Editing a nanobody against ribosome maturation factor RimM

The target is ribosome maturation factor RimM: MENLINIGTIIGTHHLLGSVKMNSIFAETELIIGERVLLEKEDKRKLLTIKNIKRLNDKKLIVDFEEIGNIDQAKELNGFQMKIRRDLLPEKNEDEFYIKDLLGVEVFSDNEKIGEITDVMETAAHDILIIEDIVSKKEIMVPLVDEFVKKIDFKNNRIEVELIEGMRE

The starting nanobody, numbered sequentially rather than by an antibody scheme, is: QVQLVESGGGLVQAGGSLRLSCAASRSTGIIDLMGWYRQAPGKQRELVADIYDDGLAVYADSVKGRFTIARDNAKNTAYLQMNSLKPEDTAVYYCNALLAGATDTSLWGQGTQVTVSS

Co-folded model of the target and the binder:
Amino acid sequence: MENLINIGTIIGTHHLLGSVKMNSIFAETELIIGERVLLEKEDKRKLLTIKNIKRLNDKKLIVDFEEIGNIDQAKELNGFQMKIRRDLLPEKNEDEFYIKDLLGVEVFSDNEKIGEITDVMETAAHDILIIEDIVSKKEIMVPLVDEFVKKIDFKNNRIEVELIEGMRE
Amino acid sequence: QVQLVESGGGLVQAGGSLRLSCAASRSTGIIDLMGWYRQAPGKQRELVADIYDDGLAVYADSVKGRFTIARDNAKNTAYLQMNSLKPEDTAVYYCNALLAGATDTSLWGQGTQVTVSS
């Protein structure tokens, strides 16, 4: 049983008073206001208290932390993944939750980060991961099938893929 | 200054057991999260186990069912019981603690070597 759930990645600041912008489709934001959340990036970690959360759109949240009061402090959080305790959530949303949390998940090929998932395109045959290439900033399209997606690790905010020549332009 | 004092590492045969401990030298409040990371040569440091102040434990998949983390809040000490050890568990194990109410107070121990011989 997984006791922590990755709900997204901080992608920048929002205004001057310490708010952050976050890639996340996590819907139950009211359940975590006032709660401690774990922020992780590589081997750095912080435990911060959610002061407020506002949904900007289907894929983005604006988050305030009690401990963060200015833009310089907020900038230090860029790139951190936010993880919450599962016991804050109803038990029956795991599958739906899994689908909604693909956005912002980091993508690796041969143990090197190649980008993050920015969208998932549904087709009649299978879903397609849309990944922003960290180098070129162009889209990489990877079918969500066993030939290309080798491991999905929400605990570590990581998907491992095996690309063929031509997939990464 | 708060320091983490680690003990319990060593050399053990595959299938054996070790118990690590990590004590904070001082407490002026609640240590929210204590746990261990490990780093094998040539690899990145990875989470092994964490435990919250209320006893909620989190484990890496590679150690679930073999390792058990516990803490004694009165002593500000965490324990990692490592059973059924495998050669791939060989690494330097680092204690980590997050202090309540501070944004940059992640504390690291100096590390203890665990070596599992086949």

Every structure and outcome here comes from computation, and none is measured in an assay.

The first design makes Tyr52Glu in CDR2 and Asn96Gln in CDR3, and per the model the pair probably lowers affinity sharply. In the starting design, our incumbent, Tyr52 lies against target Leu4 and Arg85, while Asn96 hydrogen-bonds to target Arg45. The variant cannot be placed reliably, so it has no new contacts to read. Losing the aromatic ring is a plausible cost, but either edit could be responsible.

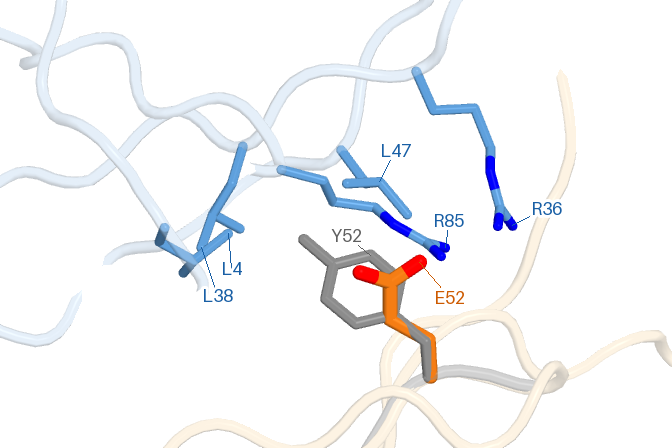
Tyr52Glu laid onto the earlier pose near target Leu4 and Arg85, with the old side chain gray, the new one orange and target residues blue. Each close-up shows one of several predicted models, with close polar atoms joined by dashes; the text counts only contacts that most of the models share.

Next come Asp54Arg and Val58Lys in CDR2, which the model says greatly weaken the interface. In the incumbent, Asp54 forms a salt bridge with target Arg85, and Val58 touches target Leu4. Again no dependable pose emerges. An arginine facing an arginine could repel, and lysine is a poor substitute in a nonpolar contact, but the two effects cannot be separated.

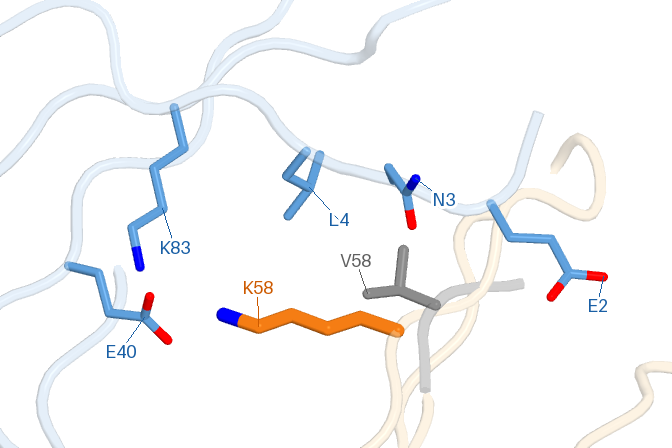
Val58Lys, with target Glu2, Asn3, Leu4, Glu40 and Lys83.

What Asp32Tyr in CDR1 and Asp53Gly in CDR2 do to predicted binding is leave it about as it is. Both aspartates give up salt bridges to target Arg36. Tyr32 instead rests on that arginine and target Leu47, while Gly53 makes no lasting contact. The two bridges seem replaceable, perhaps offset by the ring and a new bridge from binder Lys64 to target Glu2. The incumbent stays.

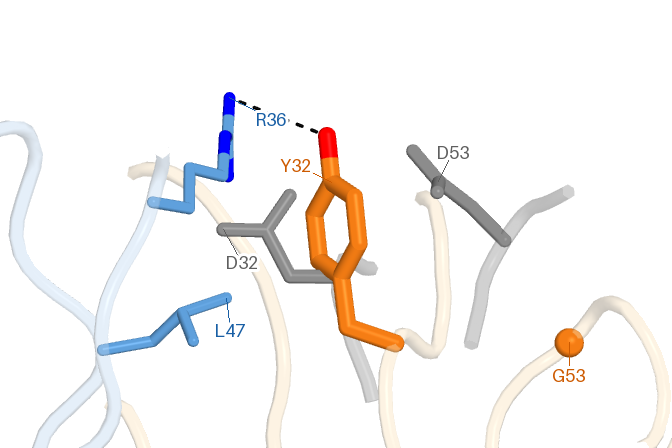
Asp32Tyr and Asp53Gly, with target Arg36 and Leu47.

Following Leu56Phe in CDR2, modelled binding is enhanced. The leucine sits against target Asn3 and Arg85, and phenylalanine keeps both contacts while also reaching target Asp87. The broader ring probably covers more of this patch, where the long arginine side chain offers a surface to lie on. This design becomes the incumbent.

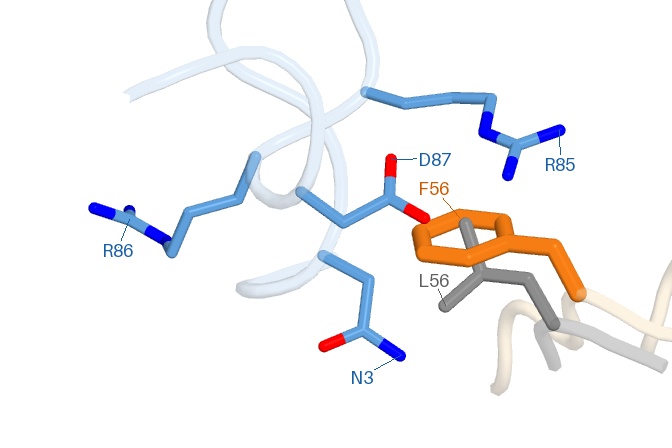
Leu56Phe, with target Asn3, Arg85, Arg86 and Asp87.

The Leu33Phe and Ala57Arg edits greatly reduce predicted affinity. In CDR1, Leu33 touches target Arg45, and the phenylalanine adds target Leu38 and Leu47. In CDR2, the backbone hydrogen bond at position 57 moves from target Asn3 to Glu2. The extra contacts do not explain the loss, though the shifted bond may signal a disturbed fit. Neither edit is kept.

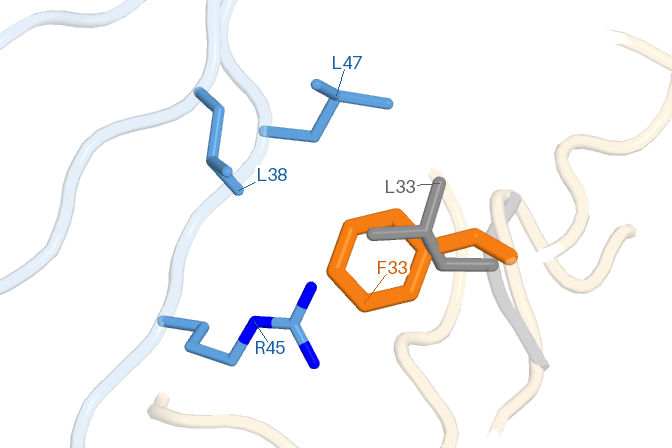
Leu33Phe, with target Leu38, Arg45 and Leu47.

Per the model, Leu98Phe in CDR3 probably does not alter affinity much. Either side chain lies along the target strand at Arg45, Lys46 and Leu47. The ring finds no new partner, and binder Leu33 and Tyr52 each lose a contact. The site appears to tolerate extra bulk without rewarding it, and Leu98 stays.

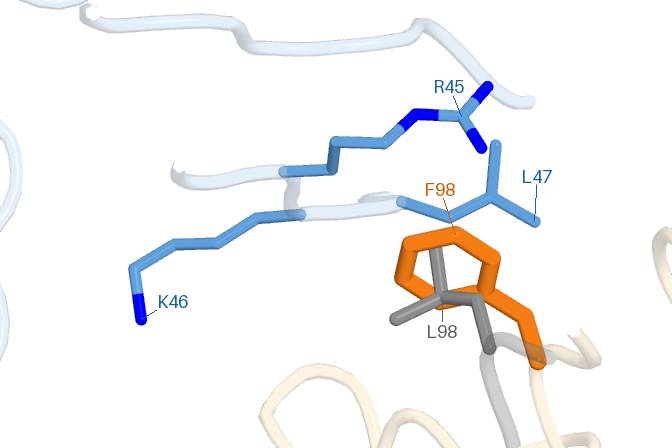
Leu98Phe, with target Arg45, Lys46 and Leu47.

Leu33Trp is tried alone, and the model says it weakens the interface severely. Tryptophan trades the leucine's contact with target Arg45 for target Leu38, Leu47 and Arg85, while binder Tyr52 loses touch with that same Leu47. I suspect the large ring crowds its neighbours, which would also fit the earlier design containing Phe33. The incumbent keeps its leucine.

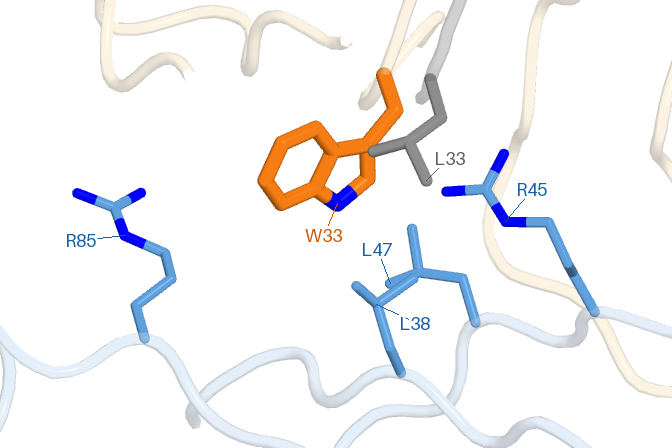
Leu33Trp, with target Leu38, Arg45, Leu47 and Arg85.

The computed effect of Phe56Arg is to weaken binding greatly. Where the ring covers target Asn3, Arg85 and Asp87, the arginine puts a positive charge beside Arg85. The salt bridge from binder Asp54 to that residue disappears, as does the backbone hydrogen bond from binder Ala57 to target Asn3. Repulsion probably unsettles this stretch of CDR2, and the edit is dropped.

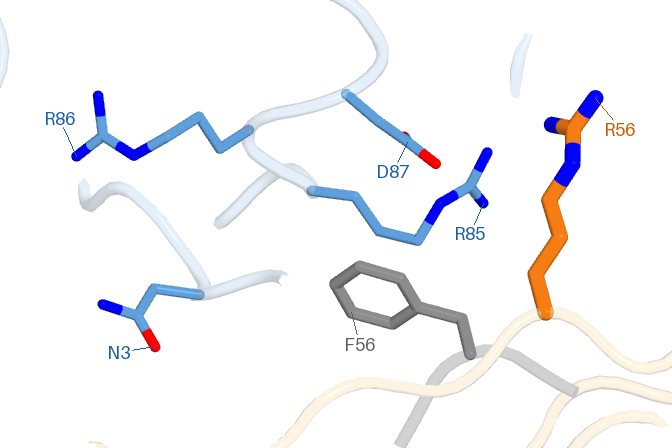
Phe56Arg, with target Asn3, Arg85, Arg86 and Asp87.

Following Asp50Arg in CDR2 and Asn96Tyr in CDR3, predicted binding is reduced. Both original residues hold target Arg45, Asp50 by a salt bridge and Asn96 by a hydrogen bond. Arg50 pairs with target Glu40 instead but sits close to the positive target Arg45, and Tyr96 finds no stable partner. The new bridge apparently cannot repay the loosened hold on that arginine, so the incumbent stands.

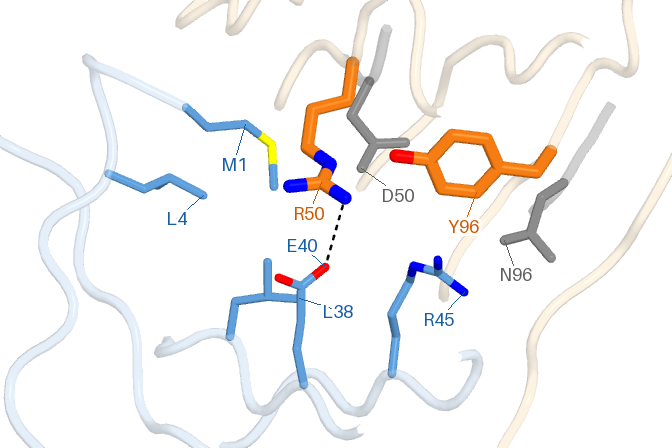
Asp50Arg and Asn96Tyr, with target Leu38, Glu40 and Arg45.

The Tyr52Trp and Phe56Leu edits together enhance predicted affinity. Trp52 keeps the tyrosine's contacts with target Leu47 and Arg85 and adds target Arg36, while the restored Leu56 gives up target Asp87. In CDR3, Ala100 now touches target Leu47, and Gly101 hydrogen-bonds to it, backbone to backbone. Since leucine fares less well than phenylalanine in the earlier comparison at 56, tryptophan is the likelier source of the gain, though it is not tested alone. Both edits go into the new incumbent.

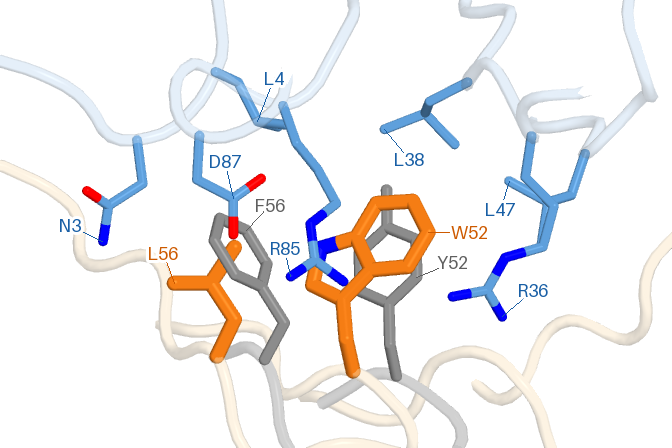
Tyr52Trp and Phe56Leu, with target Asn3, Arg36, Leu47, Arg85 and Asp87.

Per the model, Thr105Ser and Ser106Gln in CDR3 probably boost affinity. Neither original residue engages the target consistently, nor does Ser105. Gln106, however, hydrogen-bonds to the backbone of target Asp43 and Arg45 and leans on target Lys44 and Arg45. Framework Tyr37 and Trp108 also gain contact with target Asp43. Glutamine's longer reach is an attractive explanation, although Ser105 could help by changing the loop's shape. Both are carried forward.

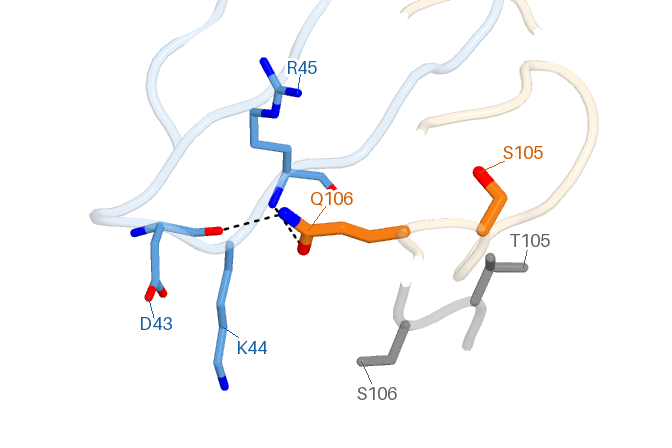
Thr105Ser and Ser106Gln, with target Asp43, Lys44 and Arg45.

The model says Leu56Gln weakens the interface by a wide margin. Glutamine still touches target Arg85 but loses target Asn3, and nearby binder Val58 comes away from target Leu4. Binder Leu33 and Tyr37 lose contacts too. Glutamine is close to leucine in size, so this position seems to need nonpolar character. Leu56 remains.

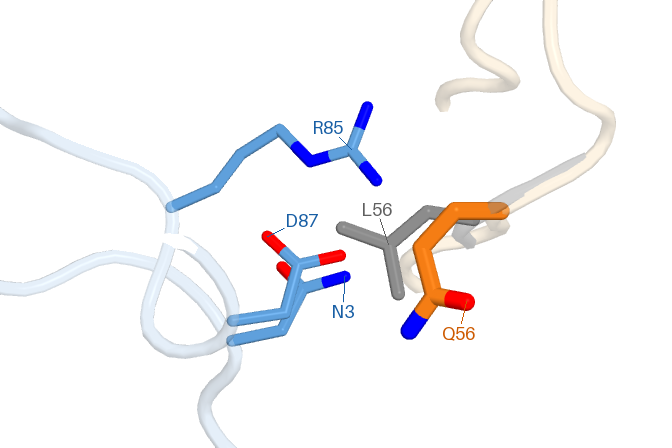
Leu56Gln, with target Asn3, Arg85 and Asp87.

What Leu33Asp and Asp53Tyr do to modelled binding is weaken it drastically. In the incumbent, Leu33 meets target Leu38 and Asp53 pairs with target Arg36, but the variant's placement is too uncertain to interpret. An earlier design tolerates losing the Asp53 bridge, so I would suspect a charge buried at 33 or the added bulk at 53. Both edits are discarded.

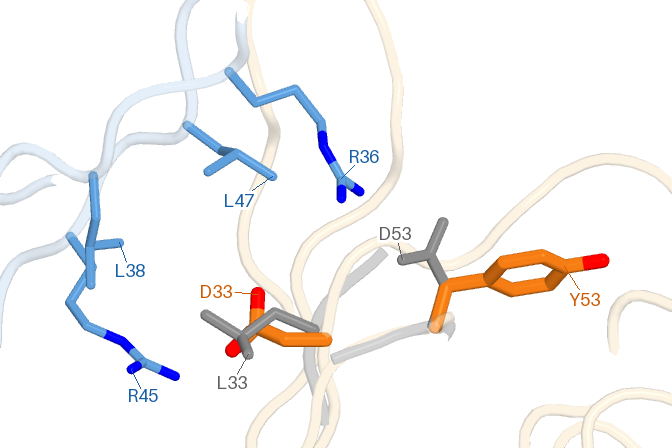
Leu33Asp and Asp53Tyr laid onto the earlier pose, with target Arg36, Leu38, Arg45 and Leu47.

Following Ala57Thr and Ala100Leu, computed binding is enhanced. Thr57 preserves the backbone hydrogen bond to target Asn3. Ala100 touches target Arg36 and Leu47, and leucine extends that footprint to target Leu48 and Glu67. Binder Gly101 regains its backbone bond with target Leu47, absent since the edits at 105 and 106, and binder Ala102 takes over from Thr103 in bonding to target Lys46. The contacts suggest that Leu100 seats CDR3 more snugly, though its share is not isolated. This design becomes the incumbent.

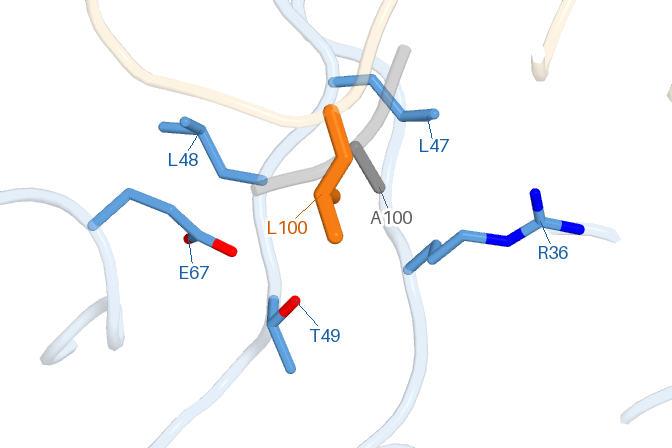
Ala100Leu, with target Arg36, Leu47, Leu48, Thr49 and Glu67.

The Thr57Val edit is roughly neutral with respect to predicted affinity. Valine replaces threonine's hydroxyl with a methyl, and the backbone hydrogen bond to target Asn3 persists. The hydroxyl therefore seems to contribute little, and the incumbent retains Thr57.

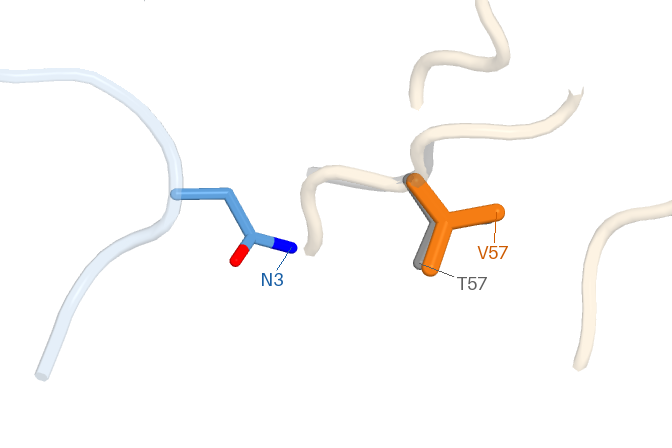
Thr57Val, with target Asn3.

The best design overall carries Tyr52Trp, Ala57Thr, Ala100Leu, Thr105Ser and Ser106Gln, with position 56 back at its original leucine. It has a confidently modelled interface and is predicted to bind far better than the start.

Its sequence is: QVQLVESGGGLVQAGGSLRLSCAASRSTGIIDLMGWYRQAPGKQRELVADIWDDGLTVYADSVKGRFTIARDNAKNTAYLQMNSLKPEDTAVYYCNALLLGATDSQLWGQGTQVTVSS

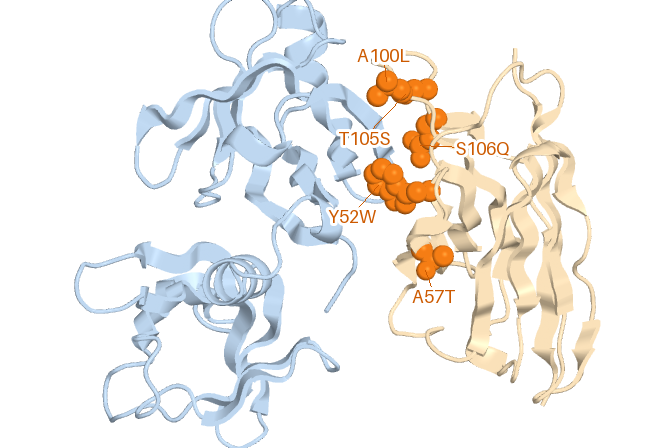
The whole final complex, with the target pale blue, the binder pale orange and side chains that differ from the start as orange spheres.

Against RimM, the predictions favor a binder that lays nonpolar side chains over target Leu47 and the flanks of the interface arginines, while meeting their charges with acidic or polar groups. Binder Asp50, Asn96 and Tyr37 hold target Arg45, and binder Asp54 pairs with target Arg85. The bridges from binder Asp32 and Asp53 to target Arg36 look more negotiable.

In CDR2, the favored designs have a large aromatic at 52, leucine or phenylalanine at 56, and a modest uncharged residue at 57 that keeps the backbone bond to target Asn3. In CDR3, they have a hydrophobic residue at 98, leucine at 100 and glutamine at 106, following the target from Asp43 to Leu48.

The predictions most clearly disfavor tryptophan at binder position 33, where no design improves on leucine, and arginine or glutamine at 56. On the less direct evidence of paired edits, they also argue against an acid at 33 or 52 and against new positive charges in CDR2.